# Fitting a minibinder to a Xylella phage-related protein

This site on a phage-related protein from Xylella fastidiosa poses a mixed chemical problem. A strand edge offers backbone hydrogen bonds, while the surrounding loops mingle nonpolar, polar and charged groups. A binder has to cover the greasy surface and compensate any polar group that it takes away from water.

Target sequence: MADTHTDISLDALHTAIRDQIAAQFPDLATVTFYQDDEDHQLPMPACLLTLSEIEPAPENDAGTGQFPALLRFQARLVLGHRDPTTHLQARLAAAALGTWLYQRRWRGIPTDPCRVIAIYPDEFNAELDRYVVWTVEWQQPVFLGNSAWTHAGTLPTHLWLSFTPQTGPSFQDNYNQIAP

Starting binder sequence: SEEEKKEVEEILKEVFYSDIKSLNDFWVRAVDLLEDYGFDLSYVKTSFDGGKIFVNLKVVKKN

The predicted pose of the binder on its target:
Amino acid sequence: MADTHTDISLDALHTAIRDQIAAQFPDLATVTFYQDDEDHQLPMPACLLTLSEIEPAPENDAGTGQFPALLRFQARLVLGHRDPTTHLQARLAAAALGTWLYQRRWRGIPTDPCRVIAIYPDEFNAELDRYVVWTVEWQQPVFLGNSAWTHAGTLPTHLWLSFTPQTGPSFQDNYNQIAP
Amino acid sequence: SEEEKKEVEEILKEVFYSDIKSLNDFWVRAVDLLEDYGFDLSYVKTSFDGGKIFVNLKVVKKN
Repeated sequence: MADTHTDISLDALHTAIRDQIAAQFPDLATVTFYQDDEDHQLPMPACLLTLSEIEPAPENDAGTGQFPALLRFQARLVLGHRDPTTHLQARLAAAALGTWLYQRRWRGIPTDPCRVIAIYPDEFNAELDRYVVWTVEWQQPVFLGNSAWTHAGTLPTHLWLSFTPQTGPSFQDNYNQIAP
Repeated sequence: SEEEKKEVEEILKEVFYSDIKSLNDFWVRAVDLLEDYGFDLSYVKTSFDGGKIFVNLKVVKKN
């Protein structure tokens, strides 16, 4: 297991996503990852979550020795009874979730913001033909594995702050040292 | 505003001098605390160079 608190744990990320979506959208009766097809009594409306892909993102490499990746998540919003009201409600719920996810960081998880990539009706996953299903899909940039900067519990020595657009150590003249 | 920039500086100093265990511990605590004070974290970038921490942000409050 990683020896720092800020290395990404996929288990912790799953928990954060589930819990924070459930807290933001209390009208969802179910928010869960990887719901198997055996649950024909699933309380509705539901948000069914899946990590569907892990894609390498070498352009994001920060030189830490970690695996820079884009995680692809899907949130399937499953609403009941097919009628014009439910079709509208599904679209409104999907848009609200996508809007809320836009550039969201998950609390306690050291990630870059979410990148919402698609919101669409999910007719293939509507095998229960009485449901309206809309999917919100986002990418989550992450760094997997232990950072070389944080291995062995490396402690901070200096703190530099900048409010300019130029960022990173190569622009050090634009920063002010504020600690020690 | 300059007042908000000072607030950000004081928050980051508070985290820096706390009982943090690593550079990543600093990152998580700093980002969480800035969010608690209402700052928009969409424009926060953090870089490390050895034990040096470089924080760049645009000072924006959520609203």

The 63-residue binder pairs its second strand with target His158, Trp160 and Ser162, and both of its helices add contacts. All structures and binding effects here are computed predictions, not experimental findings. Each mutant is built on the best design so far, the incumbent, and compared with it.

## 1. K21V/D36Q/N56E

Binder Lys21 grazes the target loop around Thr154, and binder Asp36 forms a salt bridge with target Arg107. On the pairing strand, binder Asn56 hydrogen-bonds to the target backbone at Ser162, Thr164 and Gln166.

Basically, K21V/D36Q/N56E pushes predicted binding downward. No reliable pose emerges. Losing the salt bridge or the asparagine's hydrogen-bond donor could be responsible, but the replacements cannot be separated.

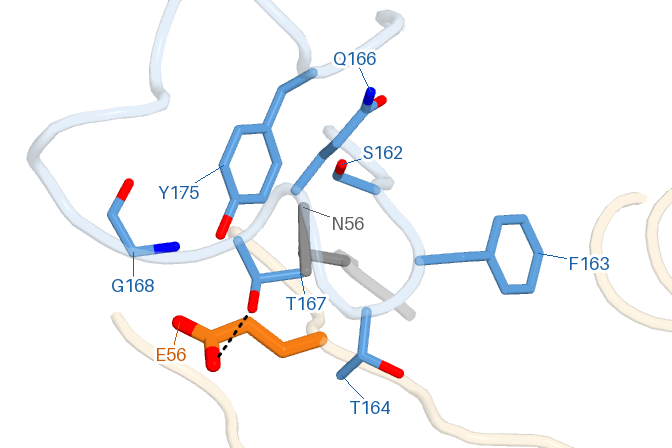
N56E beside target Ser162, Thr164 and Gln166, with the old side chain gray, the new one orange and target residues blue. Dashes in these pictures mark polar contacts in a single prediction; the text follows the consensus of the predictions, so the two can differ.

## 2. N24E/V44E/S47H

Consider N24E/V44E/S47H. Binder Asn24 hydrogen-bonds to target Thr6, while binder Val44 and Ser47 only brush the target, at Arg105 and at Gly168 and Pro169 respectively.

Relative to the incumbent, predicted affinity is lowered. The mutant cannot be placed with confidence, so the cause stays open.

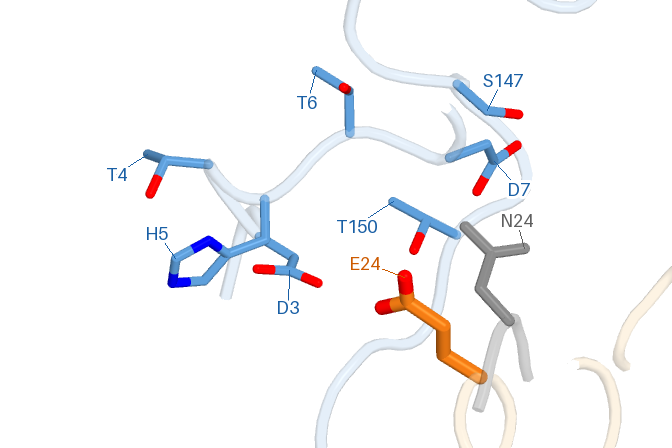
N24E near target Thr6, Asp7 and Ser147.

## 3. L23F

Let's talk about L23F, in the binder's second helix. Leu23 rests against target Thr154 and Pro156 and shares a backbone hydrogen bond with the former.

The replacement is predicted to help binding and is carried forward. Phe23 itself only skims target Pro156, but binder Phe48 gains contact with target Thr154 and Pro156, and binder Lys52 with target Trp160. The benefit may therefore come from a resettling of the interface.

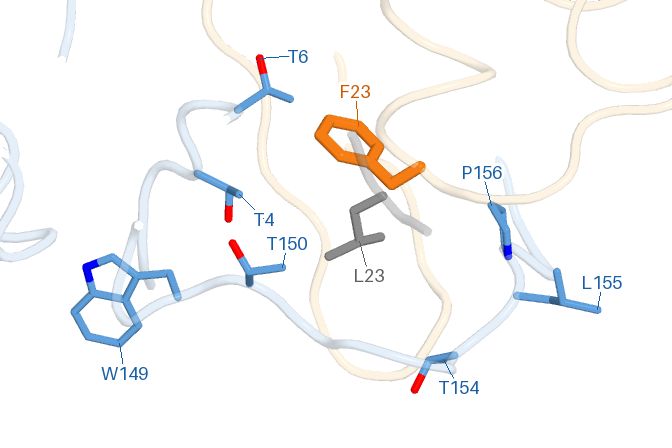
L23F with target Trp149, Thr154 and Pro156.

## 4. F54Y

F54Y adds a hydroxyl to a ring on the binder's pairing strand that lies against target Trp160, Pro169, Gln172 and Tyr175.

Of the two, incumbent and mutant, neither is clearly the better predicted binder, so Phe54 stays. Tyrosine keeps those contacts and adds a hydrogen bond to target Gln172, which perhaps only repays the cost of taking the hydroxyl out of water.

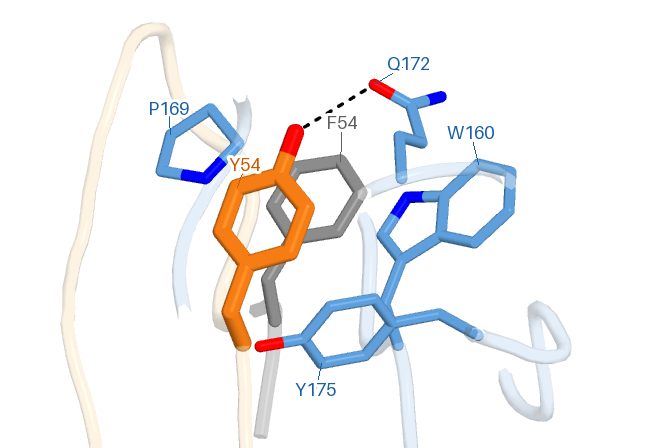
F54Y among target Trp160, Pro169, Gln172 and Tyr175.

## 5. W27Y/Y37F/L41V

Trp27 and Tyr37, in the binder's second helix, have no consistent target partners. Binder Leu41 touches target Arg105 and hydrogen-bonds to it through its own backbone.

W27Y/Y37F/L41V pushes predicted binding sharply upward, and all three replacements enter the incumbent. Tyr27 now lies on target Pro110 and hydrogen-bonds to target Asp112, whereas Phe37 remains unengaged and Val41 hardly reaches Arg105. A ring against proline with a hydroxyl toward a carboxylate makes Tyr27 the likeliest contributor, though this mutant does not isolate it.

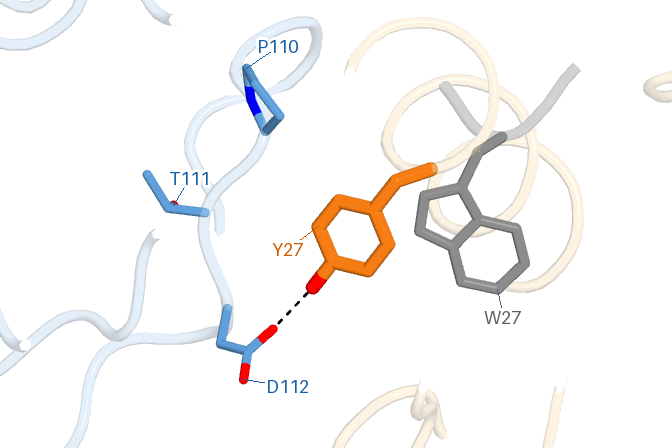
W27Y beside target Pro110, Thr111 and Asp112.

## 6. F16I

Consider F16I, in the binder's first helix, where Phe16 covers target Thr157, His158, Leu159 and Ala179.

Computed affinity falls far below the incumbent's, and no dependable pose is found. Isoleucine is also hydrophobic, so the loss suggests that this patch needs the reach and flat face of a ring.

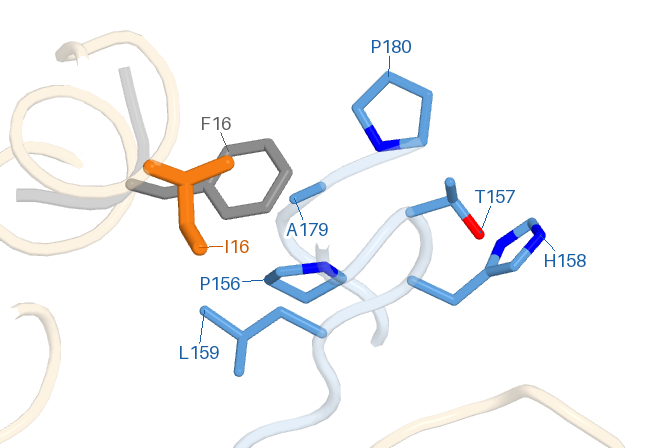
F16I with target Thr157, His158, Leu159 and Ala179.

## 7. F26L

Take F26L, in the binder's second helix. In the incumbent, Phe26 touches both Trp149 and Leu159 of the target.

The replacement is predicted to hurt binding badly. Leu26 keeps Trp149 but loses Leu159, so the smaller side chain probably cannot span the gap between the target's loop and strand.

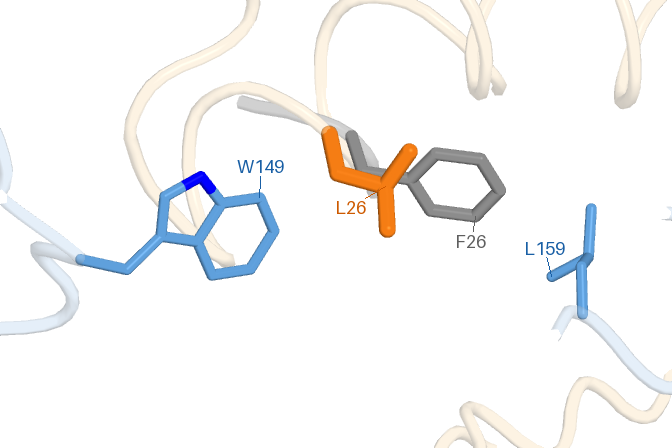
F26L with target Trp149 and Leu159.

## 8. I53L/V55I/N56F

I53L/V55I/N56F alters the pairing strand. Besides making backbone bonds, binder Ile53 contacts target Trp149, Pro156 and Leu159, and binder Val55 contacts target Leu161. Binder Asn56 hydrogen-bonds to target Ser162, Thr164 and Gln166.

Of the two designs, the incumbent is by far the better predicted binder. The strand pairing survives and Ile55 keeps its partner, but Leu53 loses Trp149 and Pro156. Phe56 lies along target Phe163, Thr164, Pro165 and Thr167 without the amide's hydrogen bonds. Either loss could explain the drop.

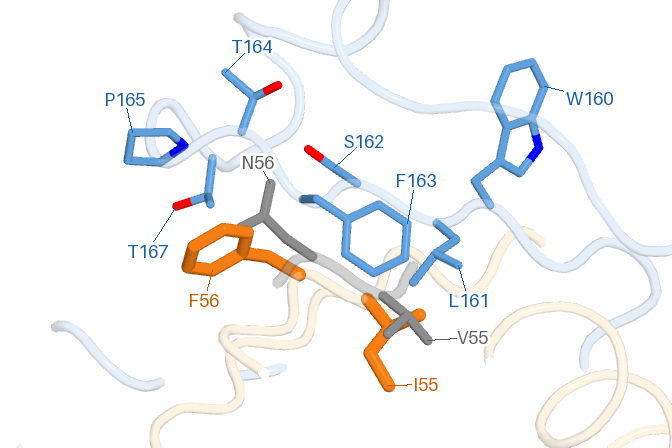
N56F and V55I near target Leu161, Ser162, Phe163 and Thr164.

## 9. Y27K

Y27K puts a flexible cation where the binder's tyrosine lies on target Pro110 and hydrogen-bonds to target Asp112.

Basically, it drives modelled binding steeply downward. Lys27 forms a salt bridge with Asp112 but leaves the proline, and binder Asn56 loses its bonds to target Ser162. Charge pairing apparently cannot replace the ring's fit. Since tryptophan makes no lasting contact here, ring size and the hydroxyl may both matter.

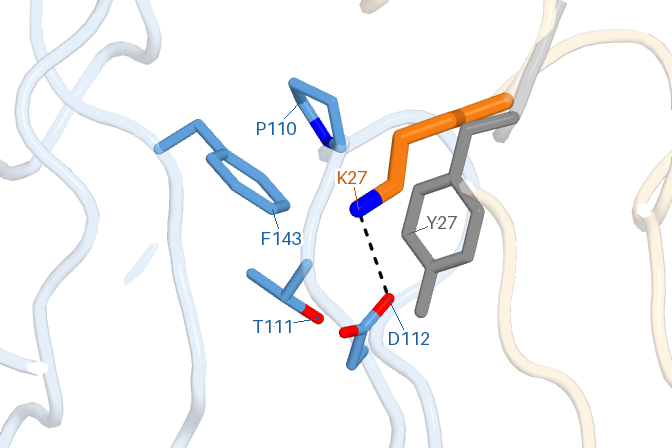
Y27K with target Pro110, Asp112 and Phe143.

## 10. K52T

Consider K52T, at the start of the binder's pairing strand, where Lys52 leans on target Trp160.

Relative to the incumbent, expected affinity is greatly lowered, and the pose becomes uncertain. A long side chain can lie along an indole ring, and short, branched threonine may not reach it, but there are no contacts to confirm this.

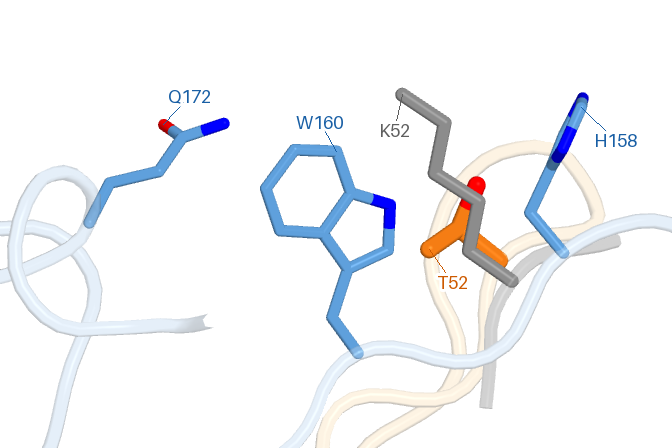
K52T near target His158, Trp160 and Gln172.

## 11. F48L

Let's turn to F48L, in the binder's first strand. Phe48 shares a backbone hydrogen bond with target Ala62 and nestles among target Ala148, Trp149, Thr154 and Pro156.

Predicted binding suffers severely. Leu48 keeps the backbone bond, but of that cluster it touches only Pro156. Leucine seems to underfill the space that the ring occupies.

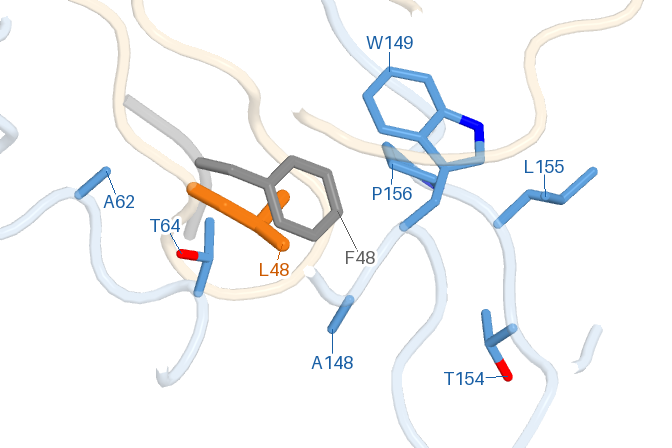
F48L with target Ala62, Ala148, Trp149, Thr154 and Pro156.

## 12. F16N

F16N substitutes a small amide for the binder ring that covers target Thr157 to Leu159 and Ala179.

Between incumbent and mutant, the prediction strongly favors the incumbent. Asn16 finds no stable partner, and binder Glu9 and Leu12 lose target Leu161. Together with the isoleucine result, this suggests that Phe16 seats the first helix.

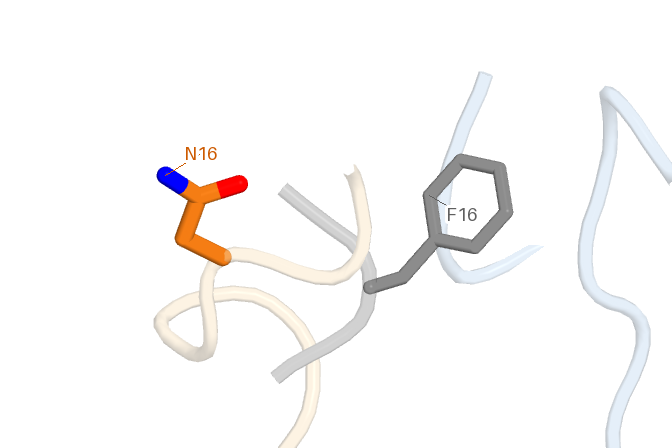
F16N, with the old binder overlaid on the new pose and no target residue close enough to draw.

## 13. F16M/S22H/F54M

Binder Phe16 covers the target patch around Leu159, and binder Ser22 touches target Thr6. Binder Phe54 meets target Trp160, Pro169, Gln172 and Tyr175.

F16M/S22H/F54M pushes computed binding a long way downward. Met16 stays on the patch, trading target Ala179 for Pro156, and His22 still touches Thr6, while Met54 loses Pro169 and Gln172. Exchanging rigid rings for flexible chains is a plausible cause, though no single replacement can be blamed.

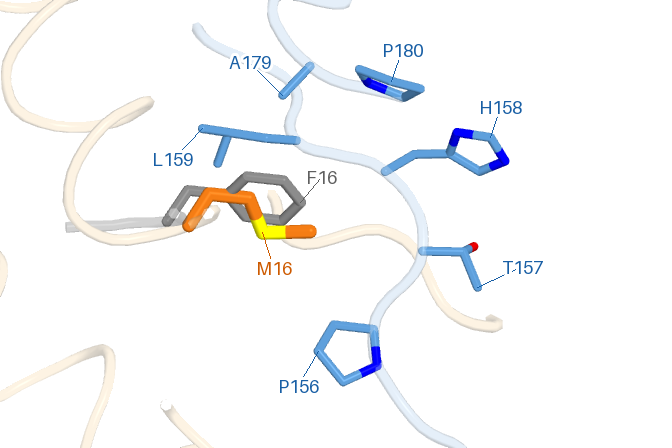
F16M with target Pro156, His158, Leu159 and Ala179.

## 14. D36Q/S47M/K52E

Consider D36Q/S47M/K52E. Binder Asp36 pairs with target Arg107, while binder Ser47 and Lys52 touch target Ala62 and Trp160 respectively.

Predicted affinity is lowered relative to the incumbent. Met47 keeps Ala62, and Glu52 lies against and hydrogen-bonds to target His158 and Trp160. Gln36, however, loses the salt bridge, and binder Asp32 lets go of target Arg107 and Gly108. Both mutants containing D36Q fare worse, which hints that the charge matters, but neither tests it alone.

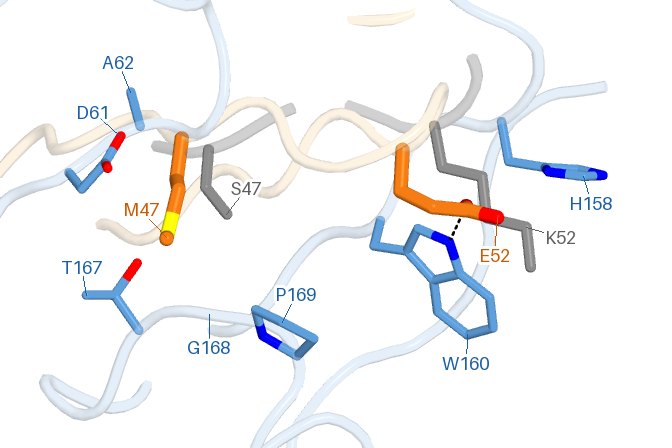
K52E and S47M with target Ala62, His158 and Trp160.

## 15. D49W

Let's talk about D49W, in the binder's first strand, where Asp49 touches only target Pro169.

It is predicted to help binding and is kept. Trp49 retains Pro169 and extends to target Asp61, Ala62 and Gly63. Elsewhere, binder Tyr27 gains hydrogen bonds to the backbone of target Thr111 and Asp112, while binder Gly51 loses its bond to target His158. The broad indole probably helps by bridging two target loops, and removing a negative charge near Asp61 may contribute.

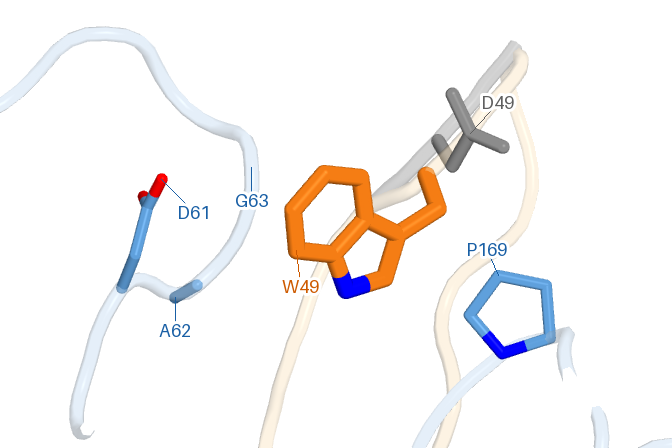
D49W with target Asp61, Ala62, Gly63 and Pro169.

## What this target wants

The best design overall carries L23F/W27Y/Y37F/L41V/D49W. It is predicted to bind far better than the starting design, with a confidently modelled interface.

Final binder sequence: SEEEKKEVEEILKEVFYSDIKSFNDFYVRAVDLLEDFGFDVSYVKTSFWGGKIFVNLKVVKKN

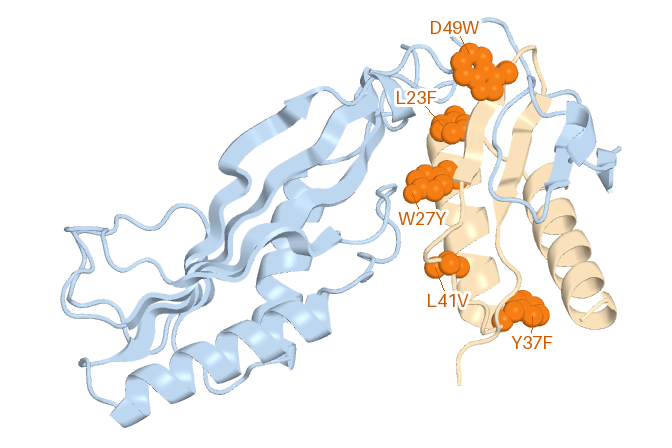
The whole final complex, with the target pale blue, the binder pale orange and side chains that differ from the start as orange spheres.

The predictions favor a paired strand surrounded by well-fitted aromatic rings. Binder Ile53, Val55 and Leu57 supply the backbone pairing. Binder positions 16, 26 and 48 prefer phenylalanine against the target surface around Trp149, Pro156 and Leu159. Phenylalanine is also favored at binder position 23, which in the final model reaches target Phe143 and Trp149. Tyrosine at 27 suits the target's Pro110 to Asp112 loop, tryptophan at 49 spans neighboring loops, and position 54 accepts phenylalanine or tyrosine.

Among the binder's polar residues, the predictions favor a long side chain such as lysine at 52. Less certainly, because they change only alongside other residues, Asn56 and Asp36 appear worth keeping for the target backbone and Arg107. The replacements to avoid are those that trade a fitted ring for an aliphatic or polar side chain, even when they preserve hydrophobicity or add a salt bridge.